# Shaping a nanobody interface against TabA

The nanobody in this study covers a patch of β-sheet and its bordering loops on TabA, a bacterial toxin-antitoxin biofilm protein. The patch mixes exposed backbone and hydrophobic side chains with a rim of charged residues. All structures and effects on binding here are a prediction model's plausible guesses, and none has been measured.

Target sequence: MVIDTLDNAHRYECLHPRFKAAFDFLRNPSVNELPAGRTDLAGDALFALTQSYETRPIQEGKLEAHRRYIDIQFLVDGEEFVGYAPLTNQKVSAPHDDAKDIAFYEGEAWFTLLRKNMFAIFFPQDAHLPSRHTDKPSAVKKIVLKIAVSS

Starting nanobody: QVQLVESGGGLVQPGGSLRLSCAASGFTFSDFSMTWVRQAPGKGPEWIADISRSGRILRDDSTKGRFTISRDNAKNTLYLQMTSLKPEDTALYYCTAQDTEHLSSPNVKFYRGPGTQVTVSS

The predicted pose of the binder on its target:
């Protein structure tokens, strides 16, 4: 798991062949004006999901993980809490759904705050619990880069 | 089956006002974030405003107070109140819906209506 600001993203570009293209997309200020939807950068190998939503309470969420895609979750505007735990032997709450590329787990998580211009990288072994608040709902605009684990 | 149907467009003089509506069916409207987007001829889509499932404005638009997004969950309807219209506001206006339950899924649902034309001219 990585959490950092966009200005430091170059430090992580060696971690996957498509990360440079993903971060170059985020560096373009025009992404701030994208409506909710999908943008293809390299078909299913690399695409962006632009999202706009209100955060939900930590208590309502469950740890999630993906098998086919690495996530780069970038905050365009707003802030949210995100939970993290390494996948080990957590009880499965919902089994992996191949169509949605998601499974859910029970367990404790460490929470941190993501703010505007910050990103998190979640690999398949990184269970995460995004889009949370501790007190009251917050408005968030986020871009989720989906990078296929295998090219 | 999902439907989004916009209405309220038309021809209006500069300085005029219009109220656009987007009627939704085929999904639980109160679970979705809603967006107004416009597209002028020869230009890319322009993101106008977003509103959360509970009615919180998630993004205020580039028109800075000329356009106001709102929603009525009891009527499954999204609104855009437009005032002080200018010729550069001429575009196809459409609504979009985003499912907020599965935000990280590569198959997250996005729905779009066909749009309503707004033409601002003398």
């Amino acid at each position: 798991m990585v959490i950092d600001t966009l200005d430091n993203a170059h430090r992580y570009e060696c971690l996957h062949p498509r990360f440079k293209a993903a971060f170059d997309f985020l560096r373009n200020p025009s992404v701030n004006e994208l409506p909710a939807g999908r943008t293809d950068l390299a078909g299913d190998a690399l695409f962006a999901l632009t999202q706009s939503y209100e955060t939900r309470p930590i208590q309502e969420g469950k740890l999630e993980a993906h098998r086919r895609y690495i996530d780069i979750q970038f905050l365009v505007d707003g802030e949210e809490f995100v939970g993290y735990a390494p996948l080990t032997n957590q009880k499965v709450s919902a089994p992996h759904d191949d169509a949605k590329d998601i499974a859910f787990y029970e367990g404790e998580a460490w929470f941190t705050l993501l703010r505007k211009n910050m990103f998190a990288i979640f690999f398949p072994q990184d269970a995460h619990l995004p889009s949370r608040h501790t007190d009251k709902p917050s408005a968030v605009k986020k871009i989720v880069l989906k990078i296929a684990v295998s090219s | 089956q999902v439907q989004l149907v916009e209405s309220g467009g038309g021809l209006v003089q500069p300085g005029g006002s219009l109220r656009l509506s987007c009627a939704a069916s085929g999904f639980t409207f109160s679970d979705f974030s809603m967006t107004w987007v416009r597209q002028a001829p020869g230009k890319g889509p322009e993101w106008i405003a977003d509103i959360s499932r509970s009615g919180r404005i998630l993004r205020d638009d580039s028109t800075k107070g000329r356009f106001t997004i709102s929603r009525d969950n009891a009527k499954n309807t999204l609104y855009l109140q437009m005032t002080s219209l200018k010729p550069e506001d001429t575009a196809l206006y459409y609504c979009t819906a985003q499912d907020t339950e599965h935000l990280s899924s590569p198959n997250v649902k996005f729905y779009r209506g066909p749009g309503t034309q707004v033409t601002v001219s003398s």

Residues are numbered sequentially along each chain, not by an antibody scheme. At the start, binder S33 in CDR1 and Q98 in CDR3 hydrogen-bond to the backbone of target S52. CDR2 lies against target S52 to E54 and A139, while CDR3 reaches across target F47, L49 and Y69 to the loop carrying K100. Binder framework residue W47 rests on target E33 to P35 and K141. Each mutant is compared with the reference, the best design so far, which is initially the starting nanobody.

## 1. I57T

I57T leaves predicted binding about the same. Binder I57, in CDR2, has no consistent contact with the target, and the smaller, more polar threonine only grazes target A139. Its neighbour L58 trades target S52 and Y53 for V140, and binder W47 gains a backbone hydrogen bond with target E33. Gains and losses may cancel, and the reference stays as it is.

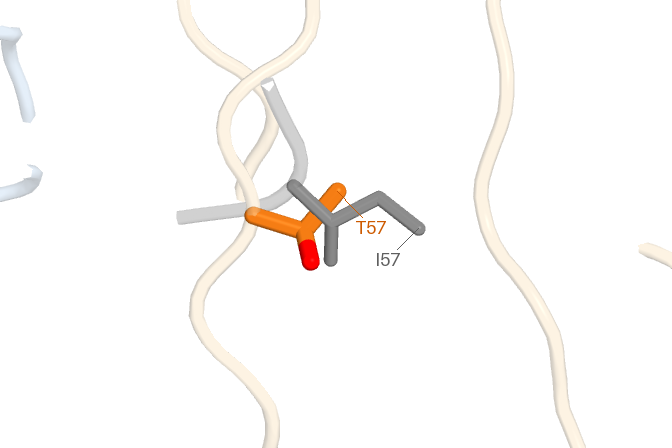
Close-up of I57T with the old side chain gray and the new one orange; target residues, blue when drawn, are too distant to appear. These views use one predicted model apiece and draw its polar contacts as dashes; the text goes by what most predictions agree on, which may be fewer bonds.

## 2. Q98N+P106V

The CDR3 mutant Q98N+P106V ranks higher and becomes the reference. The shorter N98 keeps the hydrogen bond to target S52's backbone and the contact with A36. V106 retains proline's contacts with target F47, Y69, K100 and D101, reaches K146, and forms a backbone-to-backbone hydrogen bond with K100, although binder S105 and N107 lose their bonds to that loop. Unlike proline, valine has a backbone NH to donate, which may help, but neither replacement is tested alone.

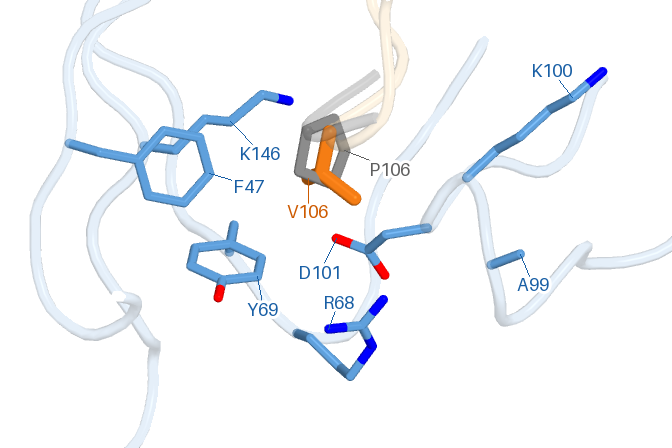
P106V among target F47, Y69, K100, D101 and K146.

## 3. V108I

V108I is a poorer predicted binder and is set aside. Both valine and isoleucine at this CDR3 position lie against target L49, and binder P45 gains contact with target P35. The contacts do not explain the decline.

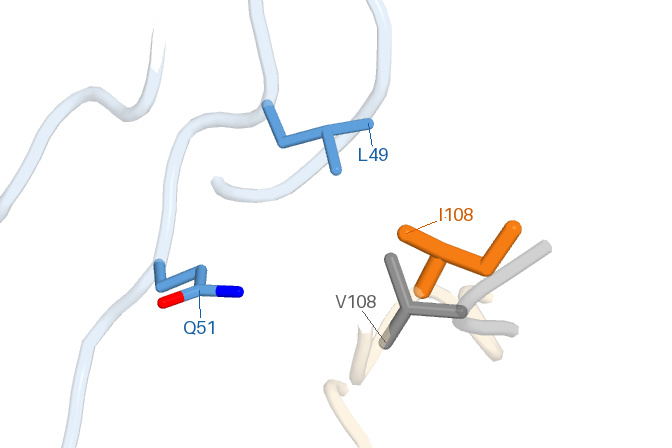
V108I beside target L49 and Q51.

## 4. S52R+L58W

With S52R+L58W in CDR2, predicted binding is much weaker. Binder S52 originally touches target E54, and L58 lies across target S52, Y53, E54 and A139. The mutant docks differently: R52 forms a salt bridge with target E60 but approaches the positive target R56, while W58 sits on target K136 and P137. The bulkier pair probably cannot fit the original arrangement, and neither replacement is kept.

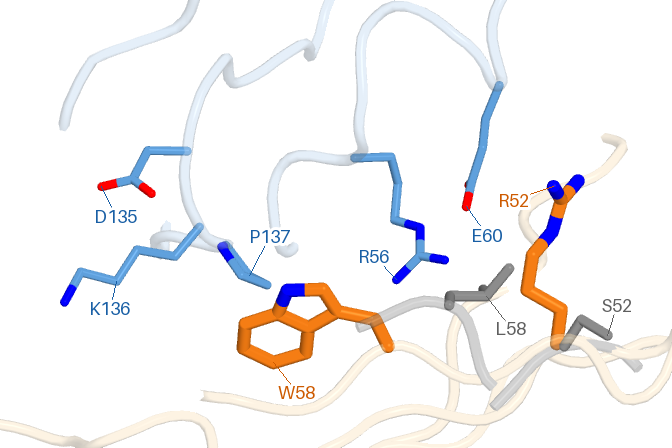
S52R+L58W near target R56, E60, K136 and P137, with the old binder laid onto the new pose.

## 5. R53W

R53W ranks lower, so the reference keeps its CDR2 arginine. Binder R53 sits near target R56, and tryptophan replaces that like-charge pairing with packing. However, binder N98 loses its hydrogen bond to target S52's backbone. Relieving a local repulsion may not be worth disturbing this central bond.

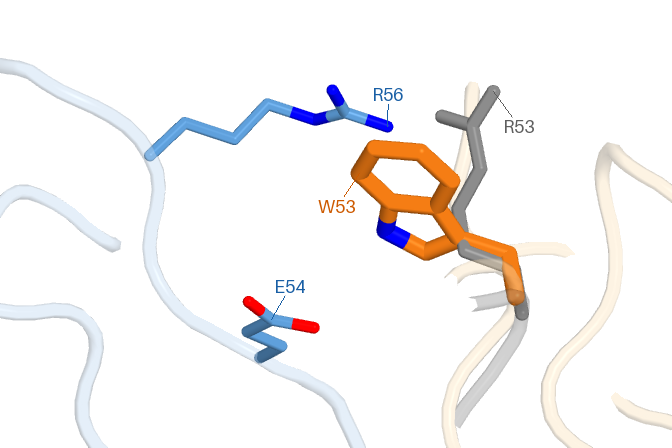
R53W beside target E54 and R56.

## 6. D31K

By the model, D31K is far less likely to bind, and it is dropped. Binder D31, in CDR1, has no persistent target contact, yet with lysine the nanobody cannot be placed reliably. The charge reversal might act at a distance or alter the loop, but no contact accounts for the result.

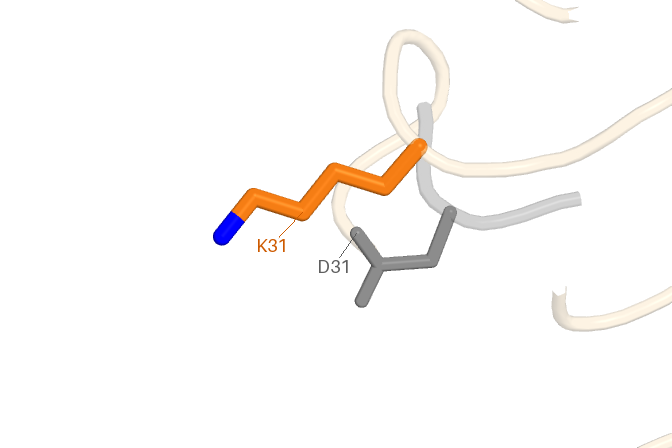
Close-up of D31K, with no target residue near enough to draw.

## 7. D50Y

D50Y makes a much poorer predicted binder and is not kept. Binder D50, in CDR2, hydrogen-bonds to target S52. Tyrosine instead spreads over target S52, Y53 and A139 and bonds to the backbone of Y53 and E54. Meanwhile, binder L58 loses target Y53, and binder E101 loses its salt bridge with target R56. The ring seems to win its contacts at the expense of others.

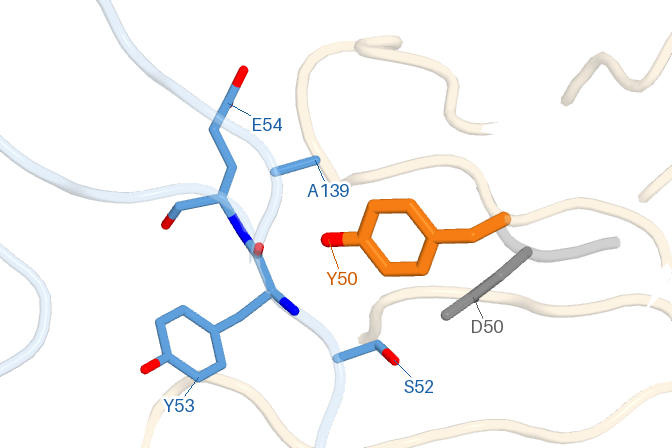
D50Y with target S52, Y53, E54 and A139.

## 8. S33E+F110W

S33E+F110W ranks far below the reference, which stands. Binder S33 normally bonds to target S52's backbone, and F110, in CDR3, covers target A36, G37 and L49. The mutant has no trustworthy docking arrangement. A charge pressed against the strand or an oversized ring could each be responsible.

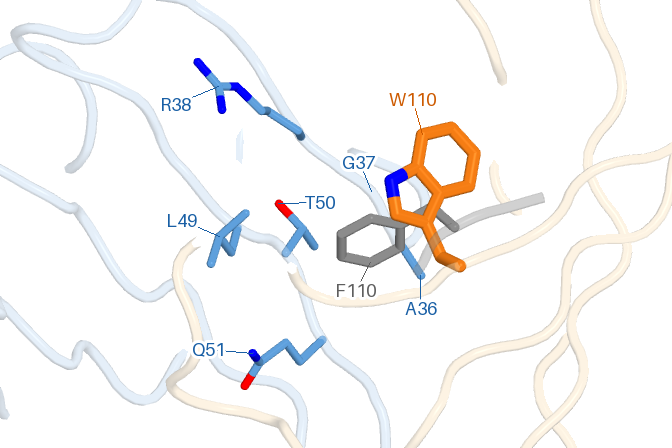
F110W near target A36, G37, L49, T50 and Q51.

## 9. L58Y

Predicted binding weakens sharply with L58Y, so leucine stays. Tyrosine keeps the contact with target A139 but leaves S52, Y53 and E54, instead touching and hydrogen-bonding to target D77. The new bond apparently cannot compensate for placing a rigid, polar-tipped ring where a compact aliphatic side chain fits.

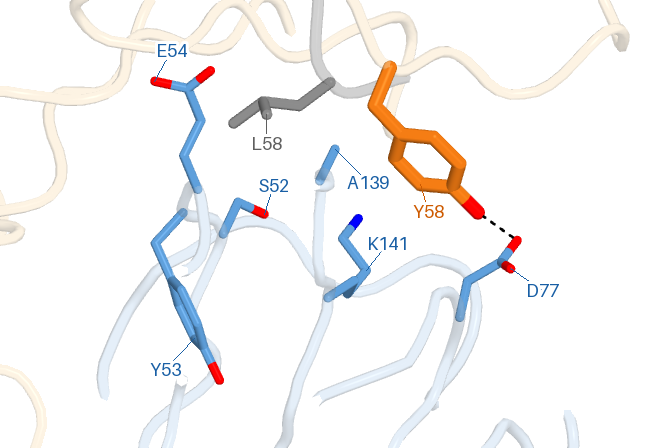
L58Y among target S52, Y53, E54, D77 and A139.

## 10. I57T

I57T, now added to Q98N+P106V, gives stronger predicted binding and joins the reference. Threonine again only brushes target A139. Elsewhere, binder S33 settles against target S52, P45 meets target P35, and W47's backbone bonds to target E33. Some contacts go, including binder S104's bond to target K146. The benefit looks indirect and, given the earlier neutral result, may depend on the surrounding sequence.

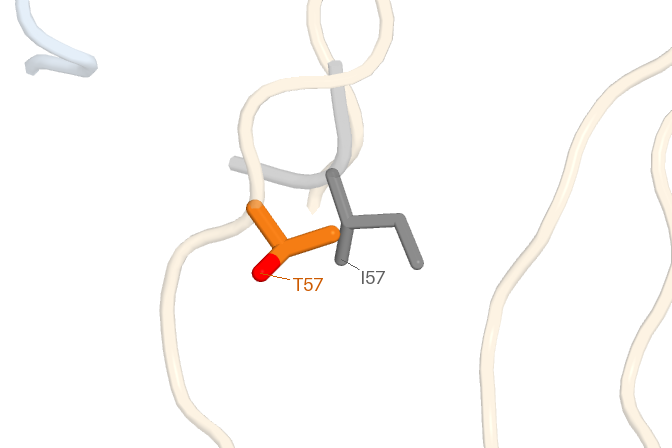
Close-up of I57T, with no target residue within drawing distance.

## 11. N98W

N98W ranks much lower and is discarded. In the current reference, binder N98 hydrogen-bonds to both the backbone and side chain of target S52. Tryptophan lies on target A36, G37 and Q51 but makes neither bond, and binder D50 loses a salt bridge with target K141. Extra hydrophobic surface seems a poor substitute for a well-placed amide.

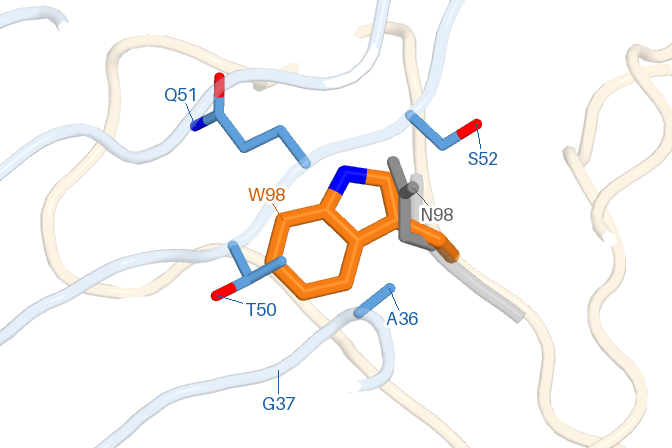
N98W beside target A36, G37, Q51 and S52.

## 12. S33T+N98Q

S33T+N98Q is a far poorer predicted binder, and the reference is unchanged. T33 keeps serine's contacts with target S52, while Q98 keeps the bond to that residue's backbone but loses the one to its side chain. Binder W47's bond to target E33 and D50's salt bridge with target K141 also disappear. Even slight extra bulk may crowd this region, though the effects of the two replacements cannot be separated.

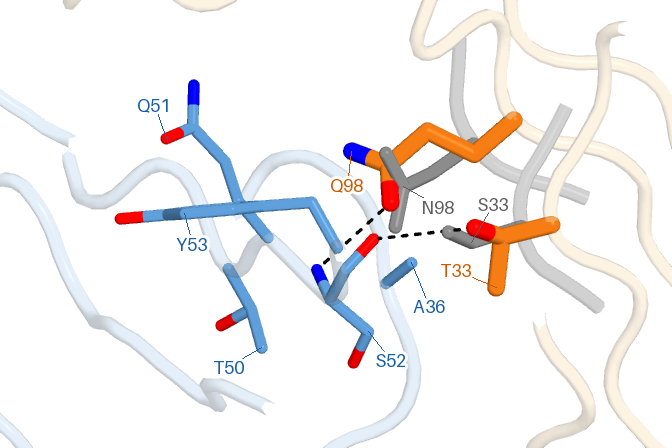
S33T+N98Q around target A36, Q51, S52 and Y53.

## 13. V108I

On the reference containing T57, V108I ranks higher and is carried forward. Isoleucine, like valine, rests on target L49, and a few contacts elsewhere are lost, including binder R56's bond to the backbone of target P137. The same replacement ranks lower without T57, so any advantage of the larger side chain seems to depend on context. The contacts leave the reversal unexplained.

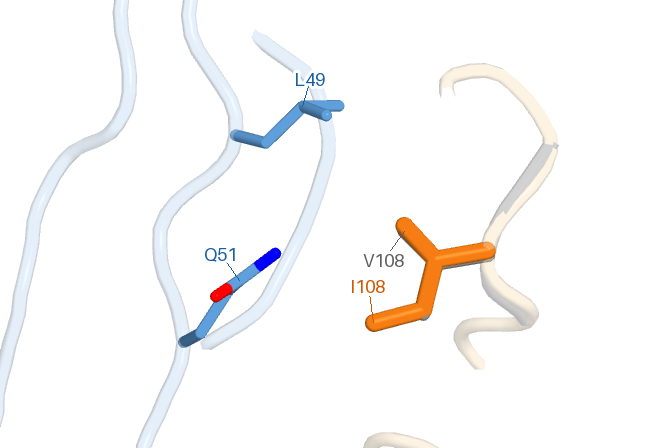
V108I next to target L49 and Q51.

## 14. V106D

V106D weakens predicted binding, and valine is retained. Aspartate touches only target F47, giving up Y69, K100, D101 and K146 along with the backbone bond to K100. The nearby target lysines supply no salt bridge. A carboxylate is probably ill suited to this partly aromatic site beside the acidic target D101.

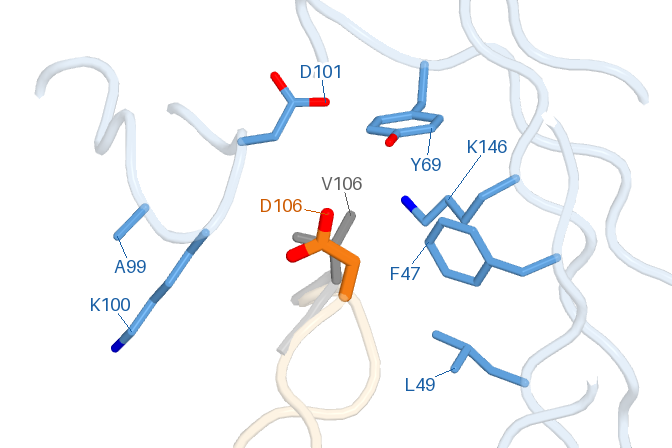
V106D among target F47, Y69, K100, D101 and K146.

## 15. N98K

The model finds N98K much less likely to bind, so asparagine remains. The mutant yields no dependable complex to inspect. A long, positive lysine presumably cannot reproduce the short amide's hydrogen bonds to target S52 while fitting beside target A36 and Q51.

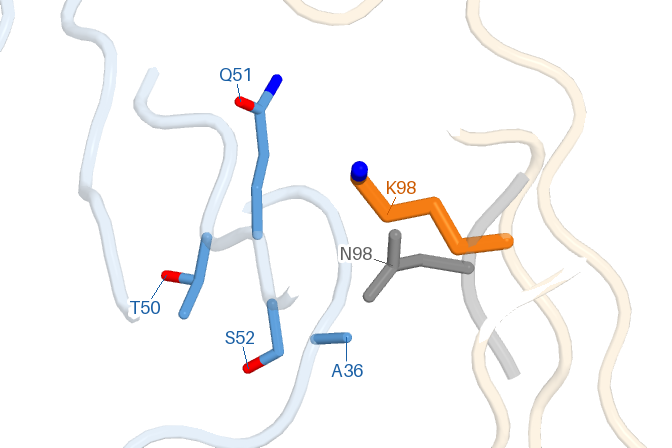
N98K near target A36, T50, Q51 and S52.

## 16. L58M

L58M ranks below the reference and is not adopted. Binder L58 by now lies against target D77, A139, V140 and K141, and methionine touches the same residues. Binder D50 gains a hydrogen bond to target S52, while N98 loses its bond to that side chain and its contact with target Q51. The flexible methionine may seat the binder less precisely than branched leucine.

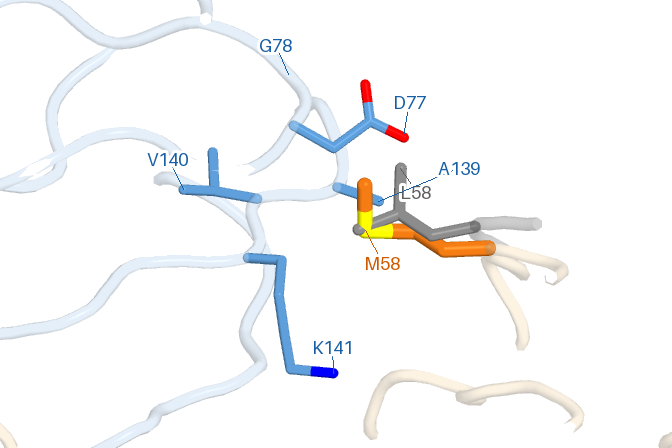
L58M with target D77, A139, V140 and K141.

## 17. S33Q

Predicted binding is far weaker with S33Q, so serine is kept. Glutamine still touches target S52 and bonds to its backbone. However, binder W47 and D50 both lose their interactions with target K141, and W47 loses its bond to target E33. The longer side chain may push these surfaces apart, a cost that new bonds from binder D50 and S104 apparently fail to repay.

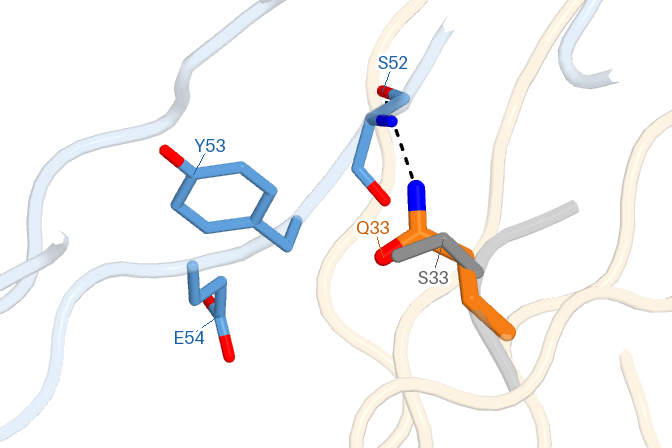
S33Q beside target S52, Y53 and E54.

## What TabA wants from a binder

The best design is I57T+Q98N+P106V+V108I. It ranks far above the starting nanobody, and its interface is predicted with confidence.

Final sequence: QVQLVESGGGLVQPGGSLRLSCAASGFTFSDFSMTWVRQAPGKGPEWIADISRSGRTLRDDSTKGRFTISRDNAKNTLYLQMTSLKPEDTALYYCTANDTEHLSSVNIKFYRGPGTQVTVSS

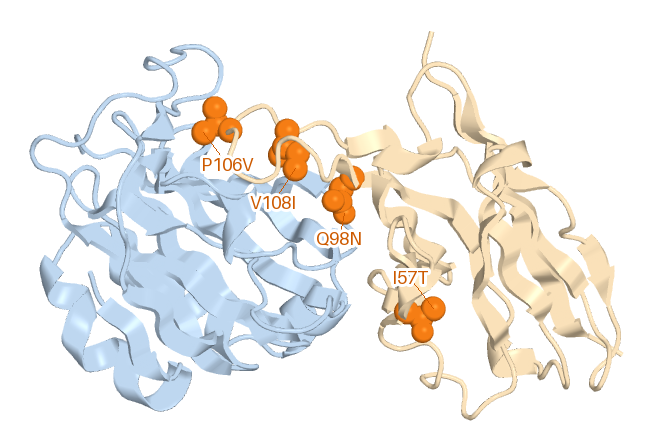
The final complex, with TabA pale blue, the nanobody pale orange and the side chains that differ from the start as orange spheres.

The predictions favor short polar side chains around target S52. Binder S33 and N98 hydrogen-bond there, while D50 sits alongside and pairs with target K141. Around this centre they favor moderately sized hydrophobic residues: binder L58 against target A139 to K141, V106 against target F47 and Y69 with a backbone bond to K100, and I108 on target L49. Binder W47 and F110 add aromatic packing, and R59 and E101 form salt bridges with target E33 and R56 respectively, though none of these is tested alone.

The predictions disfavor extra bulk at binder positions 33, 50 and 98, a ring or methionine at 58, tryptophan at 53, aspartate at 106 and lysine at 31. T57 and I108 each help in only one of the backgrounds tried, so they are best treated as parts of this particular combination.